The target is the NIL domain-containing protein from Verrucomicrobiae.

Target sequence: MAVKKKTTKKAKKTKPAIKPKSPARAATKERKAARLWLMFPQRLITKPVVWELSKKFPVITNVRQASVTGEIGLVCLELEGLTKDVKKAVSWLERRGVSVEPVEINVIGS

Starting binder sequence: SRRARRRRIRRLIRIFMEMLEEIVAQKLKLLSSEESRAAVREFLERAKERMKEWEDEDLTEEEVKRRFLRILREQYDLVQALLAAQ

In silico complex, binder last:
Amino acid sequence: MAVKKKTTKKAKKTKPAIKPKSPARAATKERKAARLWLMFPQRLITKPVVWELSKKFPVITNVRQASVTGEIGLVCLELEGLTKDVKKAVSWLERRGVSVEPVEINVIGS
Amino acid sequence: SRRARRRRIRRLIRIFMEMLEEIVAQKLKLLSSEESRAAVREFLERAKERMKEWEDEDLTEEEVKRRFLRILREQYDLVQALLAAQ
């Protein structure tokens, strides 16, 4: 909830900017687009890992490319969502056993 | 053992070369000029030469995977620049 006793308008003519908006609140609204290479060990090749991720986290997923052998899967995945959710999704992938390498990460405006 | 690890590393490198060839083959279909396709083919051959050198560097599997992922990033950047010029 926003604190409104302050007449904190968007007009920053004075130095009330000394009290920045909560960093946690700013980070909560920040959106990120990440392009990632995912490397899957053999046991995960047949598992619907990207679908599991999309059910667990409110992120937009887009598979750009995939190459799979009987031993290793390689997927280029784009994730878009709140920074906290993208970070959680990547951590979950790593705990699931997926190797993750960022290709490009961009902060998207609110 | 070191011998077993080196054999696994060589096999892993071969898998990665084949994967890169597949990725490049698909990317070549998107490029409209022979100059662009030639640039990507040259990239592929040099990348394979670099990966072959890894066999002599006493690397761990994780180091080989990280290096391969960097090659994939280089491939992505090259192809994106060529597509943008179309």

Every structure and every effect on binding described here is a computer prediction, and none has been measured.

We begin with F16T. The binder's F16, in helix 1, rests against M39 and I72 of the target. Following this swap, the target is predicted to be bound about as well as by the starting design, which remains the running best. Threonine only grazes those residues, while the binder's R11, L12 and L69 gain contacts with the target's E71, I72 and S99, respectively. These may make up for the missing ring.

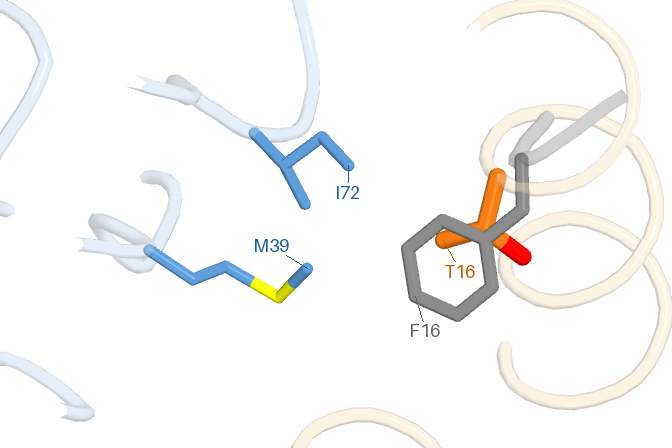
F16T beside the target's M39 and I72, with the old side chain gray, the new one orange and target residues blue. Throughout, dashed lines are the polar contacts of just the one model drawn; the description keeps to bonds found in a majority of the models.

The next candidate is I15R, one residue earlier, where isoleucine lies against E71 and I72 in a target loop. Here, predicted binding suffers. The variant has no reliable placement on the target, so we cannot read off new contacts. Arginine might seem a natural partner for E71, but the compact, nonpolar shape of isoleucine probably matters more.

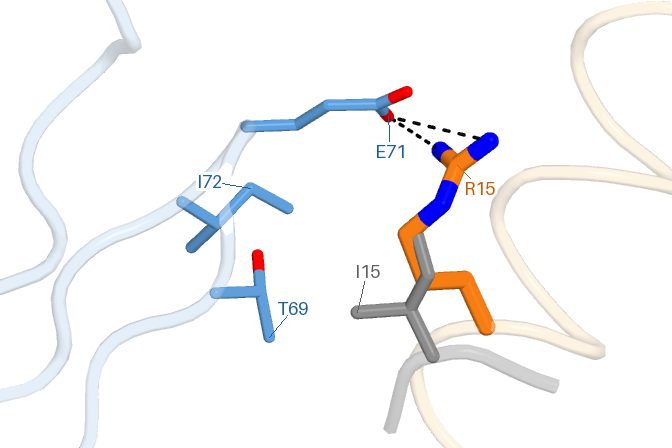
I15R with the target's T69, E71 and I72.

E22L replaces a helix 1 glutamate that hydrogen bonds to S67 on a target strand. In the modelled complex, this variant binds less favorably than the running best. Its position is uncertain, but leucine's side chain cannot hydrogen bond, so losing the link to the serine is a plausible cause.

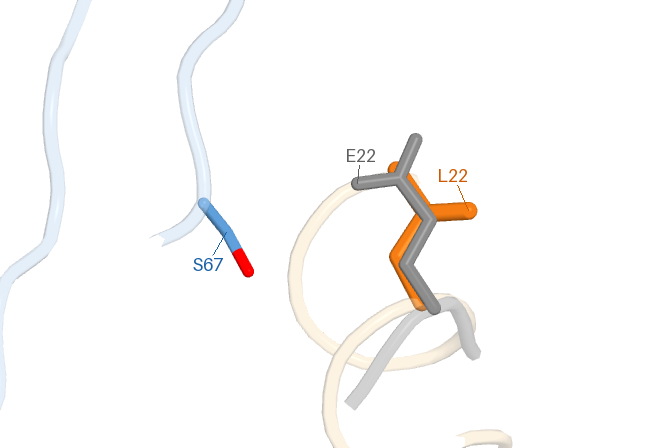
E22L with the target's S67.

Now take I23L and Y76K together. The binder's I23 touches the target's Q65, while Y76, in helix 3, hydrogen bonds to the target's R35 and leans on both R35 and V103. Introducing the pair lowers predicted affinity, and no dependable arrangement emerges. Lysine removes a ring and may put positive charge near R35, while leucine moves the branch point of the side chain. We cannot tell which matters more.

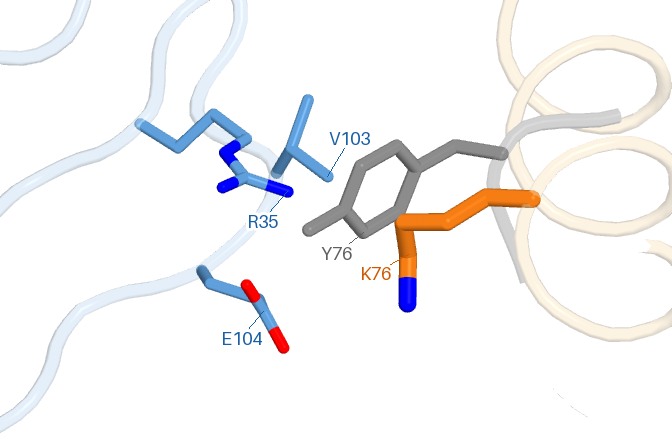
Y76K with the target's R35, V103 and E104.

Let's talk about F16H, another replacement for the phenylalanine against the target's M39 and I72. It is predicted to hurt binding, and the binder's placement becomes doubtful. Histidine keeps an aromatic ring, but its polar nitrogens may be poorly suited to these greasy neighbors.

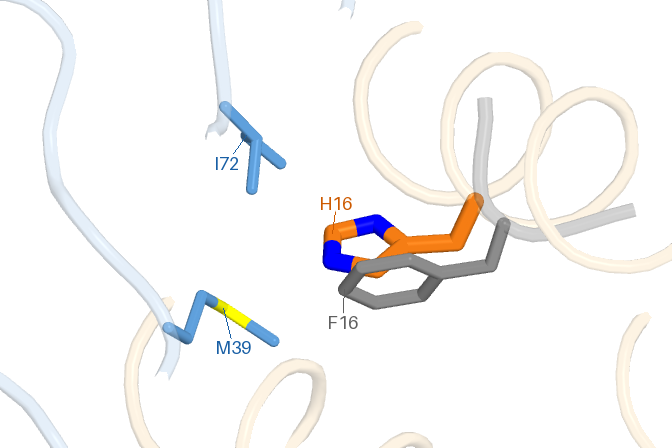
F16H with the target's M39 and I72.

I15F puts an aromatic ring in place of the isoleucine touching the target's E71 and I72. The prediction is greatly impaired binding, with no trustworthy geometry to inspect. Evidently, being hydrophobic is not enough. Both arginine and phenylalanine are larger than isoleucine, which suggests limited room beside this loop.

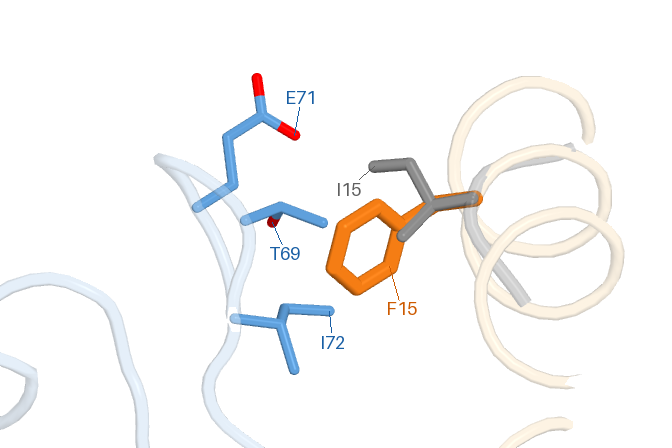
I15F, laid onto the earlier design's pose, with the target's T69, E71 and I72.

With F16N we return to the binder's contact with the target's M39 and I72. After this swap, the target is expected to be bound worse than by the running best, and the fit is unresolved. Compare the substitutions: threonine is tolerated, whereas histidine and asparagine are not. Size alone cannot explain that. Perhaps threonine's methyl group preserves just enough nonpolar surface.

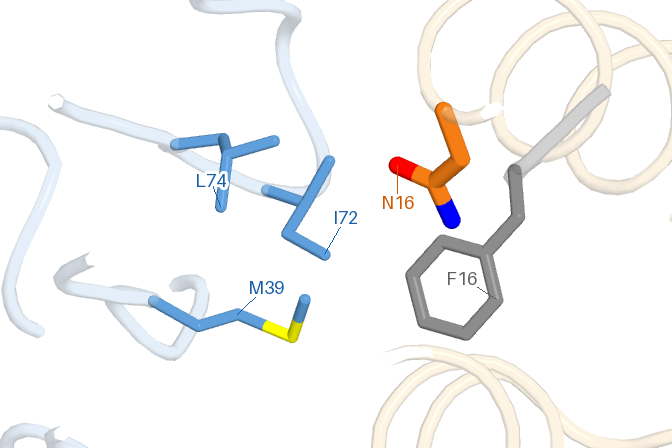
F16N with the target's M39, I72 and L74.

K65Q changes a lysine in the binder's helix 3 that lies along the target's M39. Computed binding suffers, and the complex cannot be placed with confidence. Lysine has a long hydrocarbon stem beneath its charge, and the shorter glutamine may cover the methionine less well. Loss of the charge could also contribute.

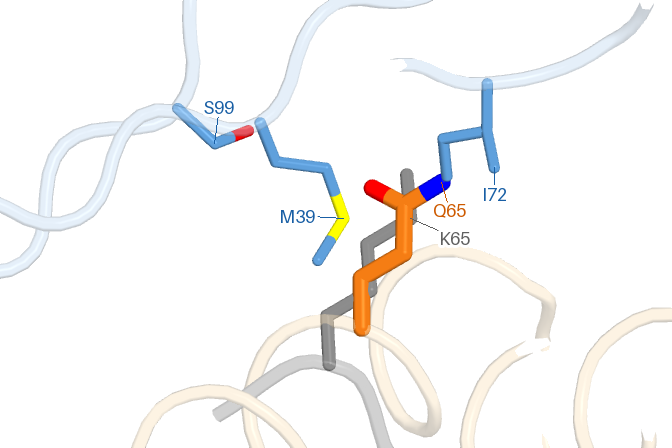
K65Q with the target's M39, I72 and S99.

Consider D77Q, at a helix 3 aspartate with no consistent target contact. In the predicted complex, this variant binds more favorably and becomes the running best. The glutamine just brushes the target's V103, and the binder's I23 now reaches the target's W37. So light a touch hardly explains the gain. Removing negative charge near the target's E101 and E104 may help, as may glutamine's greater preference for helices.

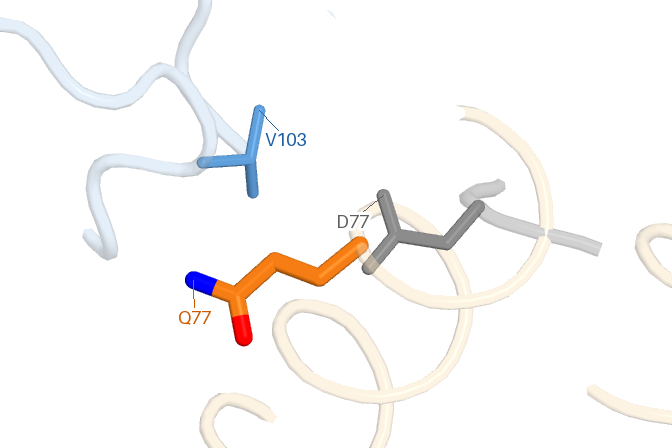
D77Q with the target's V103.

On that background come K65Y and Q75D, both in helix 3. The binder's K65 touches the target's M39, and Q75 only skims the target's W37. Introducing them sharply lowers predicted affinity. Tyrosine reaches both M39 and I72 of the target, while aspartate makes no lasting contact. Elsewhere, the binder's E22 and Y76 lose their hydrogen bonds to the target's S67 and R35. Either swap could have disturbed the fit, and we see that an added local contact can accompany a poorer interface overall.

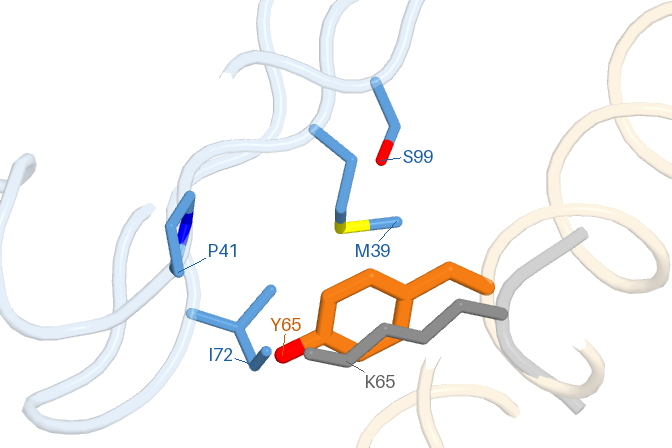
K65Y with the target's M39, P41, I72 and S99.

Let's turn to Q26E with F68M. The binder's Q26, in helix 1, grazes the target's Q65, and F68, in helix 3, lightly touches the target's M39 and L74. The pair is predicted to help binding greatly, and both swaps enter the running best. The glutamate still only grazes Q65, but the methionine settles against M39. The binder's F16 gives up M39 for L74, and its I15 and M19 gain contact with the target's T69. A flexible methionine may let the helices seat better than a rigid ring does, though neither swap is tested alone.

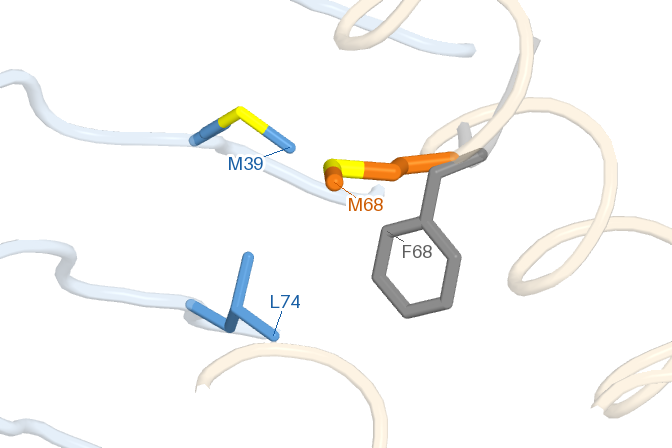
F68M with the target's M39 and L74.

The next candidate combines I15D and R73M. In the running best, I15 touches the target's T69 and E71, while R73, in helix 3, lies against the target's E101 and V103 and forms a salt bridge with E101. The computed result is severely impaired binding, without a credible placement. Aspartate would bring like charge toward E71, and methionine cannot keep the salt bridge. Either or both could be responsible.

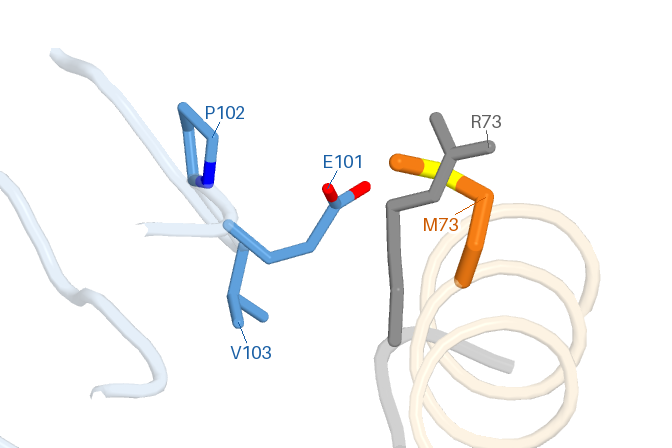
R73M with the target's E101, P102 and V103.

Now consider I23T with Q80Y. The binder's I23 nestles against the target's W37, Q65 and S67, with a backbone hydrogen bond involving Q65. The binder's Q80, in helix 3, just reaches the target's R35. Following these swaps, the target is predicted to be bound far worse than by the running best. Threonine hydrogen bonds to Q65 but loses the close packing, and tyrosine finds no steady partner. The binder's M19 and R73 also part from the target's T69 and V103, and Y76 loses a hydrogen bond to the target's E104. Lost nonpolar bulk at position 23 is a reasonable suspect, but the tyrosine cannot be excluded.

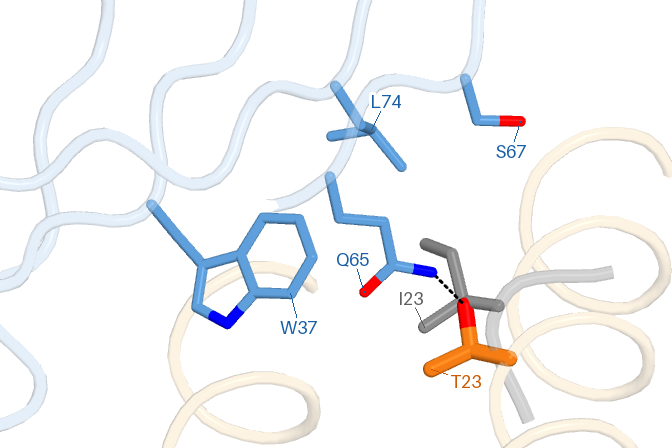
I23T with the target's W37, Q65, S67 and L74.

L72Y enlarges a helix 3 leucine that sits against the target's W37 and L74 and has a backbone hydrogen bond with W37. Predicted binding is essentially unaffected, so the running best keeps leucine. Tyrosine retains the packing and extends to the target's Q65 and V75, but the hydrogen bond disappears. Other contacts shift too: the binder's L69 gains the target's L38 and V100, while I23 loses W37 and its hydrogen bond with Q65. The gains and losses appear to cancel.

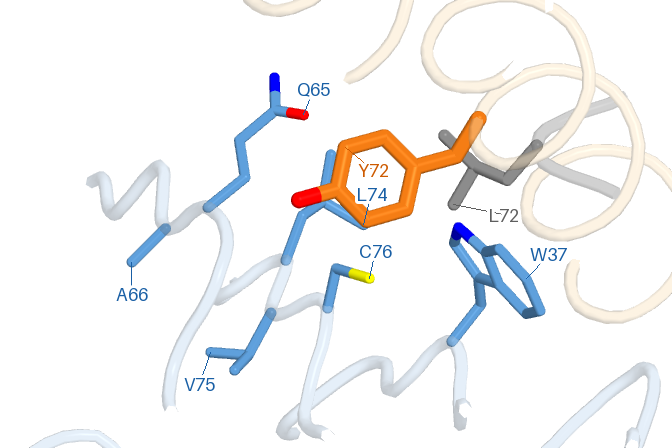
L72Y with the target's W37, Q65, A66, L74, V75 and C76.

R11Y replaces a helix 1 arginine that forms a salt bridge with the target's E71. In the modelled complex, this variant binds about as favorably as the running best and is not carried forward. Tyrosine lies against E71, and the binder's R8, one turn away, takes over the salt bridge. That substitution of partners probably cushions the change.

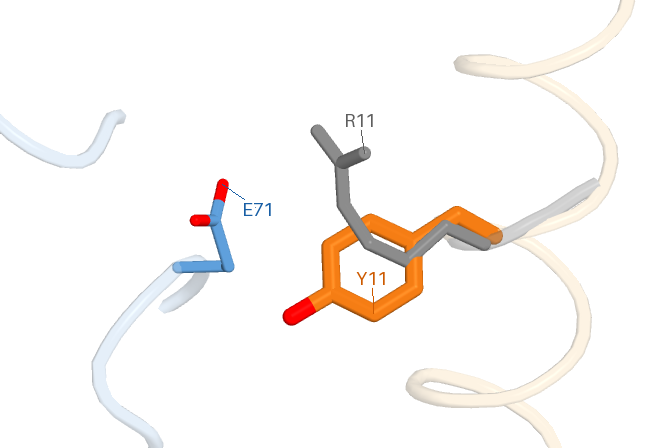
R11Y with the target's E71.

M19Q alters a helix 1 methionine surrounded by the target's S67, V68, T69, I72 and L74. Introducing it raises predicted affinity, and this candidate becomes the running best. Glutamine keeps these contacts except V68, and adds hydrogen bonds to the S67 side chain and the backbone of S67 and I72. It has roughly methionine's reach, so it can probably fill the same space while satisfying polar groups that methionine leaves unpaired.

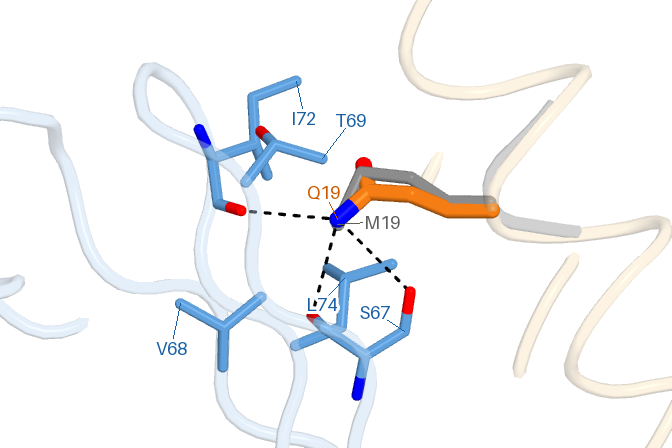
M19Q with the target's S67, V68, T69, I72 and L74.

The best design overall therefore carries M19Q, Q26E, F68M and D77Q. It has a confidently modelled interface and is predicted to bind far better than the starting design.

Final binder sequence: SRRARRRRIRRLIRIFMEQLEEIVAEKLKLLSSEESRAAVREFLERAKERMKEWEDEDLTEEEVKRRMLRILREQYQLVQALLAAQ

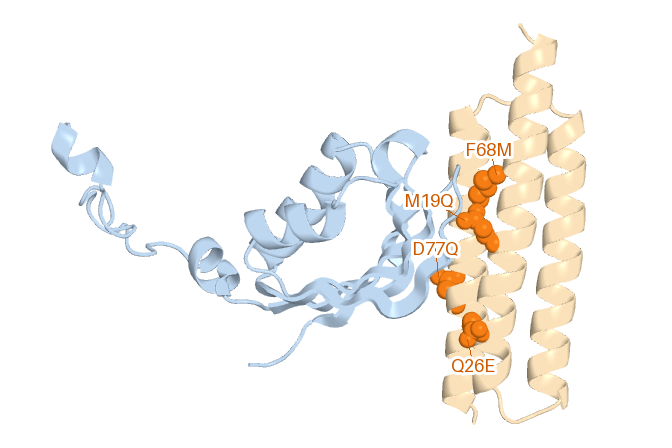
The whole final complex, with the target pale blue, the binder pale orange and the side chains that differ from the start as orange spheres.

What does this target want? Along the binder's helix 1, the predictions favor compact isoleucine at 15 against the target's T69, E71 and I72, and glutamine at 19 to hydrogen bond with the target's S67 and nearby backbone. They favor keeping glutamate at 22 for S67 and, less certainly, isoleucine at 23 against the target's W37 and Q65. Position 16 accepts phenylalanine or threonine, and the target's E71 can apparently pair with arginine at either 11 or 8.

Along the binder's helix 3, the predictions favor nonpolar cover for the target's W37, M39 and L74, supplied by the stem of K65, M68, L69 and leucine or tyrosine at 72. The evidence for M68 is shared with E26. Neutral glutamine is preferred to aspartate at 77. The binder's R73, paired with the target's E101, and Y76, bonded to the target's R35 and E104, look worth keeping, although each is changed only alongside another swap. The predictions argue against bulky or charged residues at binder position 15, histidine or asparagine at 16, leucine at 22 and glutamine at 65, and against gaining one contact at the cost of established hydrogen bonds.